# Reading a nanobody interface on a BRCT domain-containing protein

The starting design is a 124-residue nanobody (VHH) modelled against a BRCT domain-containing protein from Clostridium thailandense.

Target sequence: MRDGSKIKRNYEVDKEKREEDKARLELAKENIIENILENKSIVFTGDTLKSRVEMSELAIKYGGIVKSSVSKKTDILVVGENPGGKLSKAQELGIEILSEDEFLKLINRS

Starting nanobody: QVQLVESGGGLVQAGDSLTLSCAASGRTSSSPAMGWFRQHPGKEREFVASILWIAGITYYADSVKGRFTISRDDVKNMVYLQMNSLKPEDTAVYYCAAGIIVLGGFRESDVDYWGQGTQVTVSS

Computed backbone of the complex, before any changes:
Amino acid sequence: MRDGSKIKRNYEVDKEKREEDKARLELAKENIIENILENKSIVFTGDTLKSRVEMSELAIKYGGIVKSSVSKKTDILVVGENPGGKLSKAQELGIEILSEDEFLKLINRS
Amino acid sequence: QVQLVESGGGLVQAGDSLTLSCAASGRTSSSPAMGWFRQHPGKEREFVASILWIAGITYYADSVKGRFTISRDDVKNMVYLQMNSLKPEDTAVYYCAAGIIVLGGFRESDVDYWGQGTQVTVSS
């Protein structure tokens, strides 16, 4: 079956990736480029061209707060391909919905 | 409850400009998009322009691109439609609308609240 050393090695790679992503996002909080998003709460869903950490970093660098779940406190849902239940919940709650391209345009002010 | 009240309609000459206003009272986050539709005599309502409240992203029907500009004032809770280079074909009842845009256009079926409408008449 599966080699136990492969499973352990994949866990350690995944842990290192998560720790690197955490550090990247923490650094973004110290390097705000411009406060375009004005502390708005941003949630991402679906498959985007940029990775989730890249999208989250951009949101943070432009003054946004990234959350993992849609709630009535959510300001913007950014939707990639094949979005799941977050899209339906955002529609139910009246959350503003943007595509990946629309989000990138918003923070690029063009 | 959201109430939408349009103003600024009237009779103008071709080539003139006109600004429509929409006052939204009781506005909540449940209707993140606002915009304008218009209805020509004997025809169905058609989309004109819309704006996302938070992001400020705008959308326009092809027939009005370059001539009409939608904007918002979140302090006054107002949406505006600046109509330049008006043509007789722009003659219609204009309706303010609030609802939800999902990835692109603002469809009539996406509208949760309508205003009463304001007449714009453009004479040649």
């Amino acid at each position: 079956m599966r080699d136990g050393s492969k499973i352990k090695r994949n866990y350690e790679v995944d842990k290192e990736k998560r720790e690197e992503d955490k550090a990247r996002l923490e650094l973004a909080k110290e390097n705000i480029i411009e406060n375009i998003l004005e502390n708005k709460s941003i949630v991402f869903t679906g498959d985007t061209l940029k990775s989730r950490v890249e999208m989250s970093e951009l949101a943070i660098k432009y003054g946004g707060i990234v959350k993992s779940s849609v709630s009535k406190k959510t300001d913007i849902l950014v939707v990639g391909e094949n979005p799941g239940g977050k899209l339906s919940k955002a529609q139910e709650l009246g959350i503003e919905i943007l595509s990946e391209d629309e989000f990138l345009k918003l923070i690029n002010r063009s | 409850q959201v109430q939408l009240v349009e103003s600024g309609g009237g009779l103008v000459q071709a080539g003139d400009s006109l600004t429509l206003s929409c006052a939204a009272s009781g506005r909540t986050s449940s209707s993140p998009a606002m915009g304008w539709f218009r209805q020509h005599p004997g025809k169905e309502r058609e989309f004109v322009a819309s704006i996302l409240w938070i992001a400020g992203i705008t959308y326009y029907a092809d027939s009005v691109k370059g001539r009409f500009t939608i904007s918002r004032d979140d302090v006054k809770n107002m949406v505006y439609l600046q109509m330049n280079s008006l043509k007789p074909e722009d003659t219609a009842v204009y309706y303010c609308a609030a609802g939800i845009i999902v990835l692109g256009g603002f469809r009539e079926s996406d509208v949760d609240y309508w205003g009463q409408g304001t007449q714009v008449t453009v004479s040649s």

Residues are numbered sequentially along each chain, not by an antibody scheme. All structures here are computed, and the binding outcomes are judged from those models rather than measured.

The binder's CDR2 loop lies against a target strand, with Trp53, Ile54 and Ala55 making backbone hydrogen bonds to the target's Glu96. Nearby, the binder's Leu52, Ile57 and Tyr59 also meet the target. Pro32 of CDR1 rests on the stretch leading into that strand. From CDR3, Ile100 and Val102 touch the target's Gln91, while Leu103 reaches its Val79 and Ser99.

Each candidate makes one replacement in the current lead, which at first is this design.

## 1. A55V

Can A55V be regarded as beneficial for engaging the target?

Prediction: No, it is severely detrimental. The binder's Ala55 hydrogen-bonds through its backbone to the target's Glu96 and nestles against Leu98 and Leu106. With valine, no reliable pose emerges, suggesting that a branched side chain crowds this spot.

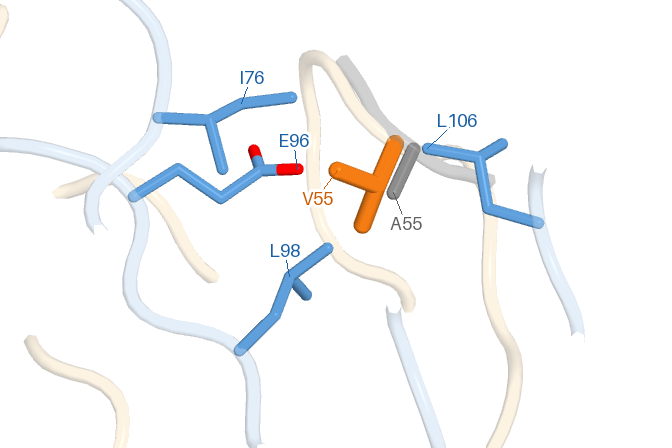
A55V, laid onto the earlier pose near target Ile76, Glu96, Leu98 and Leu106, with the old side chain gray, the new one orange and target residues blue. Dashes in these pictures mark polar contacts in a single prediction; some don't hold up in repeat predictions, and the text doesn't count them.

## 2. S29F

Which binds more strongly, S29F or the current lead?

Prediction: The current lead does. Ser29 in CDR1 only grazes the target's Leu93, Gly94 and Ile95, and phenylalanine finds no lasting contact. The ring gains nothing, though such marginal contacts hardly explain the decline.

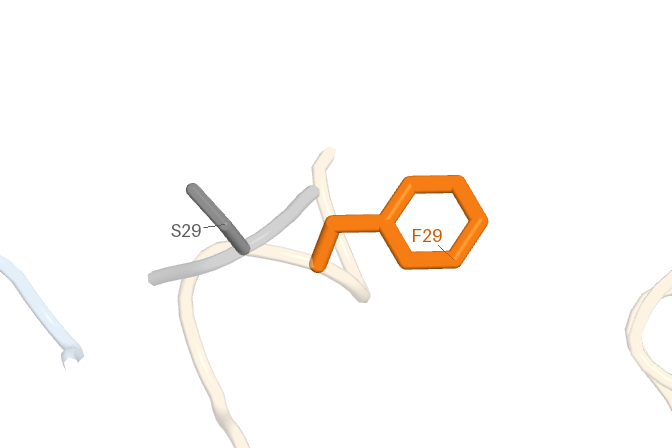
S29F, with no target residue close enough to draw.

## 3. I54P

Would I54P make the nanobody bind any differently?

Prediction: Yes, far more weakly. The binder's Ile54 fits against the target's Lys40, Asp75, Ile76 and Glu96, with a backbone hydrogen bond to Glu96. The candidate cannot be placed with confidence. Proline lacks an amide hydrogen and constrains the chain, so it probably disturbs both bonding and packing.

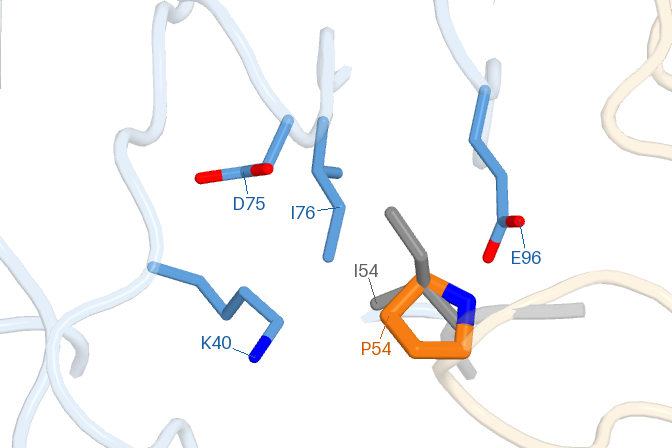
I54P, laid onto the earlier pose near target Lys40, Asp75, Ile76 and Glu96.

## 4. L52M

True or false: L52M would boost affinity.

Prediction: False; affinity falls sharply. Leu52 in CDR2 leans on the target's Glu96, whereas methionine leaves the binding mode uncertain. It may give up leucine's shape without offering this acidic surface a polar partner, but the contacts do not explain so large a loss.

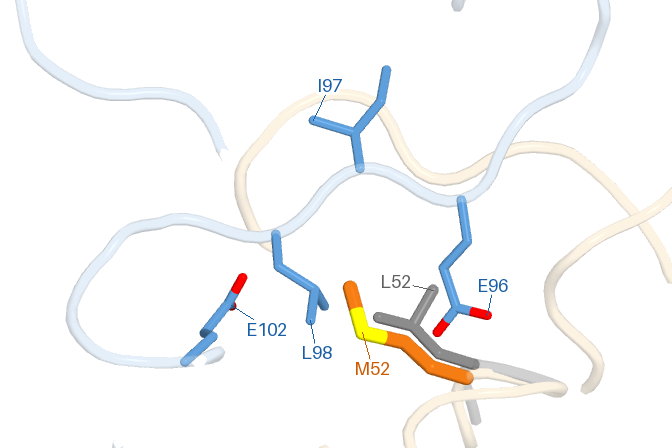
L52M beside target Glu96, Ile97, Leu98 and Glu102.

## 5. A55G

Does A55G benefit engagement of the target?

Prediction: No, it is highly detrimental. Glycine removes the methyl group facing the target's Leu98 and Leu106, and the model finds no dependable arrangement. Lost packing and a looser backbone are plausible causes. Taken with valine, this suggests a narrow size preference.

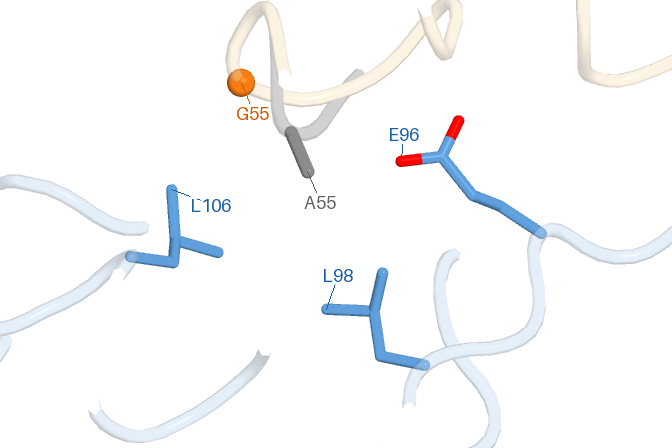
A55G, laid onto the earlier pose near target Glu96, Leu98 and Leu106.

## 6. Y59R

Rank Y59R against the current lead: which binds more strongly?

Prediction: The current lead, by a wide margin. Tyr59 in CDR2 hydrogen-bonds to Glu102 on a target helix. Arginine could in principle pair with that carboxylate, yet no convincing complex forms. The rigid ring and its precisely placed hydroxyl may matter more than charge.

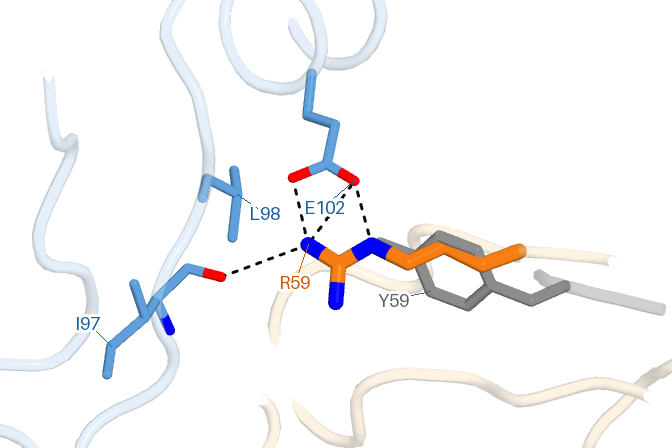
Y59R beside target Ile97, Leu98 and Glu102.

## 7. W53Y

Would W53Y change how strongly the nanobody binds?

Prediction: Yes, it binds more strongly. Tryptophan and tyrosine at this CDR2 position make the same backbone hydrogen bond to the target's Glu96, so the contacts leave the gain unexplained. A smaller side chain may let the loop settle more easily. W53Y is carried forward in the current lead.

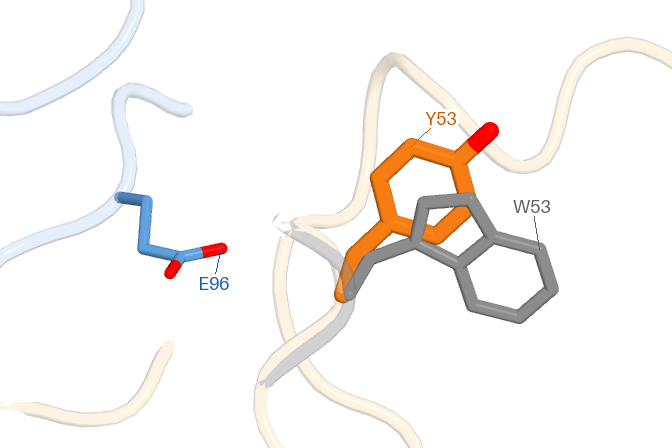
W53Y beside target Glu96.

## 8. Y59E

True or false: Y59E would raise affinity.

Prediction: False; affinity drops steeply. In the current lead, Tyr59 both hydrogen-bonds to and rests against the target's Glu102. Glutamate yields no trustworthy pose. Repulsion between the acids may contribute, but since arginine also fares badly, losing tyrosine itself is the likelier shared cause.

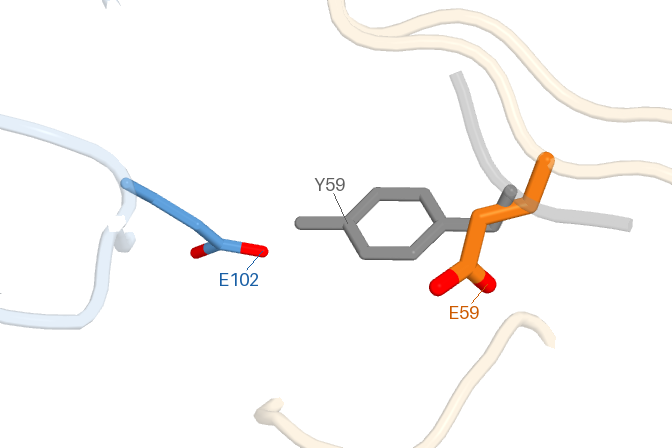
Y59E beside target Glu102.

## 9. L52K

Can L52K be considered beneficial for engagement?

Prediction: Yes, it is beneficial. Lysine keeps leucine's contact with the target's Glu96, adding a hydrogen bond to the backbone of Ile97 and a salt bridge with Glu102. Methionine is also long and flexible, so the charged amino group probably makes the difference.

In CDR3, Val102 trades the target's Gln91 for Ile97, and Leu103 leaves the target's Val79. The current lead now carries both W53Y and L52K.

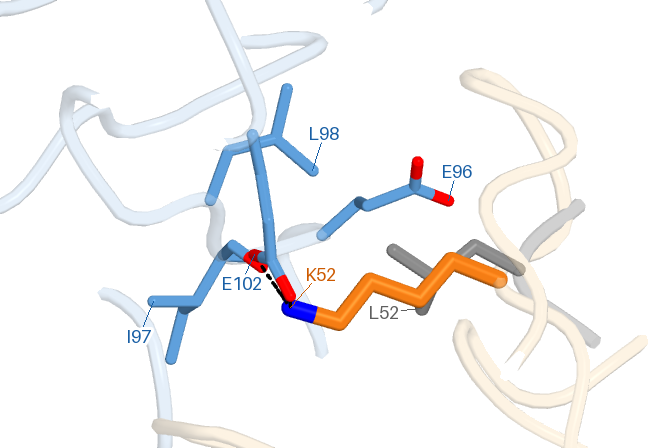
L52K beside target Glu96, Ile97, Leu98 and Glu102.

## 10. L103S

Which is the stronger binder, L103S or the current lead?

Prediction: Neither; they look equivalent. Leu103 in CDR3 now only brushes the target's Ser99, and serine similarly skims Ser99 and Glu102. Elsewhere, the binder's Ile57 picks up contact with the target's Leu98. Leucine apparently has little to lose here, and the current lead stays.

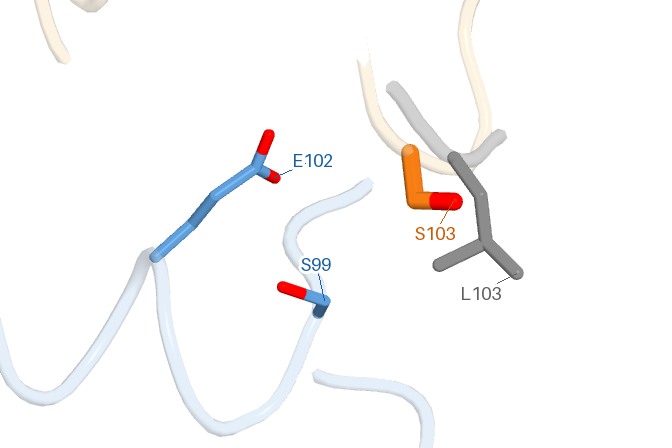
L103S beside target Ser99 and Glu102.

## 11. I57K

Would I57K leave the nanobody binding any differently?

Prediction: Yes, much more weakly. Ile57 in CDR2 sits against the target's Glu102, and with lysine the pose becomes unreliable. That glutamate already pairs with the binder's Lys52, so another positive charge may crowd it while sacrificing compact nonpolar packing.

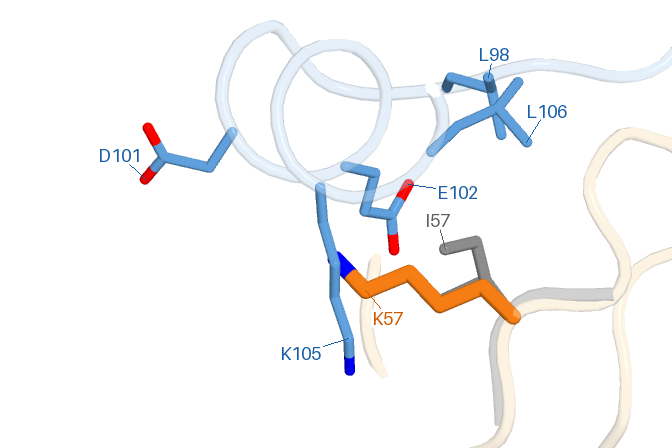
I57K, laid onto the earlier pose near target Leu98, Asp101, Glu102, Lys105 and Leu106.

## 12. L103I

True or false: L103I would increase affinity.

Prediction: False; affinity stays about level. Isoleucine settles against the target's Ile97 and Ser99, where leucine scarcely reaches Ser99. The binder's Ile101 gains contact with the target's Gln91, and Gly104 makes a backbone hydrogen bond to the target's Glu102, but the binder's Val102 loses Ile97. CDR3 seems to rearrange without net benefit, so the replacement is not kept.

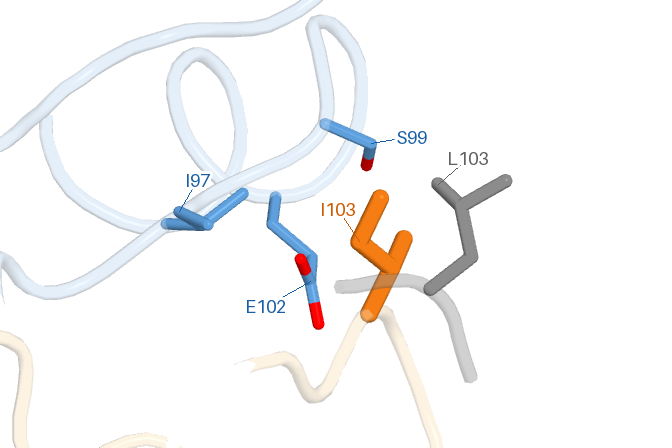
L103I beside target Ile97, Ser99 and Glu102.

## 13. L103H

Is L103H beneficial for engaging the target?

Prediction: No, it is inconsequential. Leucine's faint touch on the target's Ser99 gives way to a histidine with no persistent contact. Four quite different side chains perform alike, suggesting that this position contributes little. Leu103 remains.

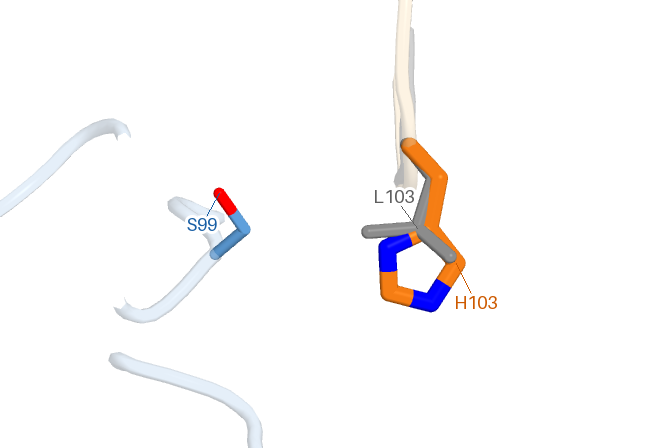
L103H beside target Ser99.

## 14. A55I

Rank A55I against the current lead: which binds more strongly?

Prediction: The current lead, by far. Alanine still bonds to the target's Glu96 and tucks against Leu98 and Leu106, while isoleucine gives no credible docking. Hydrophobic neighbors do not guarantee room for a larger hydrophobic group. With valine and glycine, this points to a space that suits a single methyl.

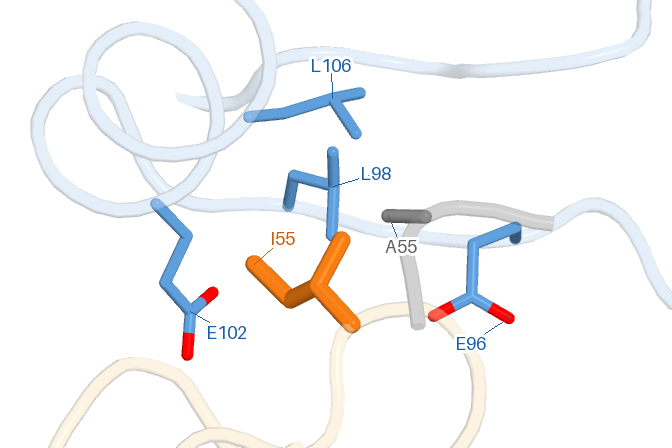
A55I beside target Glu96, Leu98, Glu102 and Leu106.

## 15. Y53L

Would Y53L alter binding strength?

Prediction: Yes, binding is stronger. Leucine preserves tyrosine's backbone hydrogen bond to the target's Glu96, and again the contacts do not reveal the cause. The progression from tryptophan to tyrosine to leucine suggests that less bulk suits this position and that a ring is unnecessary. The current lead takes Leu53 alongside Lys52.

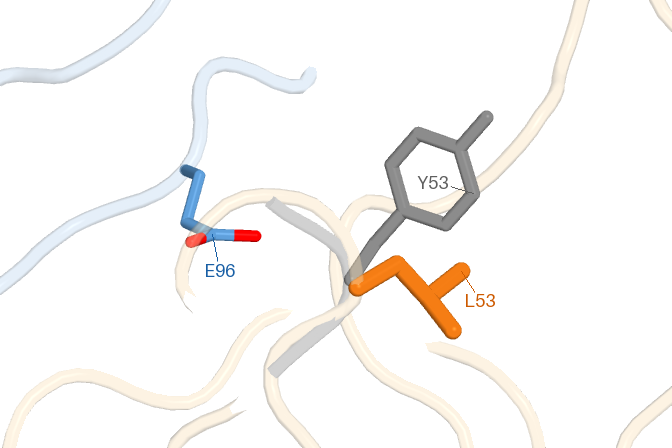
Y53L beside target Glu96.

## 16. P32Y

True or false: P32Y would improve affinity.

Prediction: False; affinity declines greatly. The binder's Pro32 lies against the target's Gly94, Ile95 and Glu96, whereas tyrosine only grazes Glu96.

The binder's Ser31 gains a backbone-to-backbone hydrogen bond with the target's Gly94 and contact with Glu96, and Lys52 reaches the target's Leu98. However, the binder's Ala55, Ile100 and Val102 lose their respective contacts with Leu106, Gln91 and Ile97. Replacing compact proline with a large ring appears to shift the whole interface.

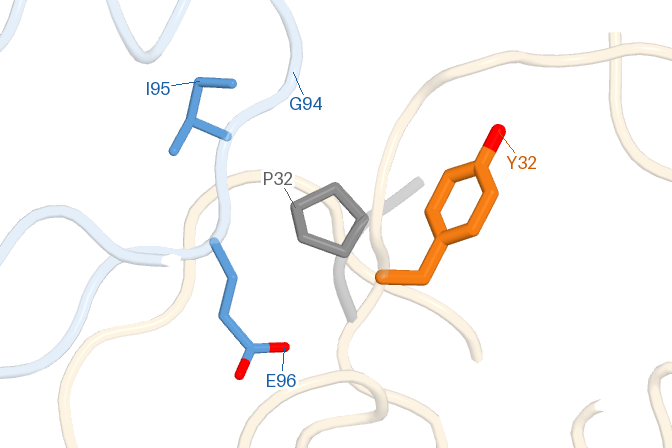
P32Y beside target Gly94, Ile95 and Glu96.

## 17. I101M

Can I101M be regarded as beneficial for engagement?

Prediction: No, it is detrimental. Isoleucine and methionine at this CDR3 position both make only glancing contact with the target's Ile97. Elsewhere, the binder's Tyr59 stops packing against the target's Glu102. The effect may therefore be indirect, and the current lead stands.

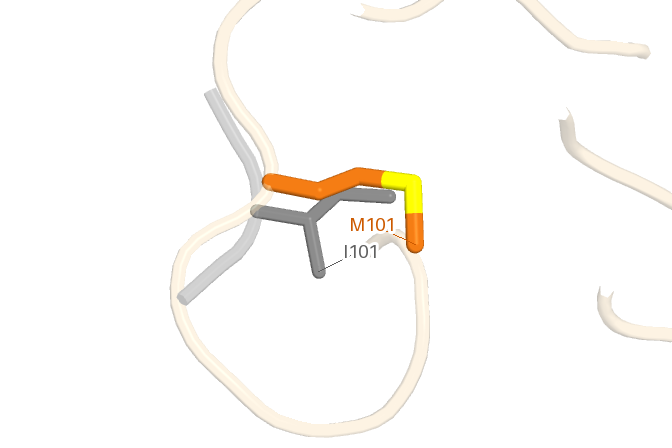
I101M, with no target residue near enough to draw.

## The resulting design

The best design is candidate 15, which differs from the start by L52K+W53L. It has a confidently modelled interface and is predicted to bind far better than the starting nanobody.

Final sequence: QVQLVESGGGLVQAGDSLTLSCAASGRTSSSPAMGWFRQHPGKEREFVASIKLIAGITYYADSVKGRFTISRDDVKNMVYLQMNSLKPEDTAVYYCAAGIIVLGGFRESDVDYWGQGTQVTVSS

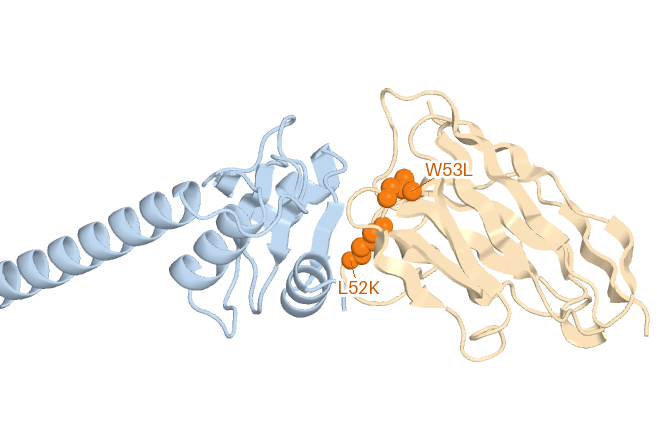
The whole final complex, with the target pale blue, the binder pale orange and side chains that differ from the start shown as orange spheres.

## What this target wants from a binder

The predictions favor an interface carried by CDR2, with binder positions 53 to 55 making backbone hydrogen bonds to the target's Glu96. Leucine is the best residue tried at 53. Isoleucine at 54 covers the target's Lys40, Asp75 and Ile76, and alanine at 55 fits against Leu98 and Leu106.

Around the target's Glu102, the models prefer lysine at binder position 52 for a salt bridge, isoleucine at 57 for packing and tyrosine at 59 for a hydrogen bond. In CDR1, compact Pro32 suits the target's Gly94 to Glu96 stretch. In CDR3, Ile100 and Val102 contact the target's Gln91 and Ile97 but are untested, while position 103 tolerates varied side chains.

The predictions argue most strongly against tyrosine at 32, methionine at 52, proline at 54, glycine or branched residues at 55, lysine at 57 and either charge at 59. Phenylalanine at 29 and methionine at 101 carry smaller predicted costs. An acidic partner alone does not justify a positive charge: among the positions tried, it is favored only at 52.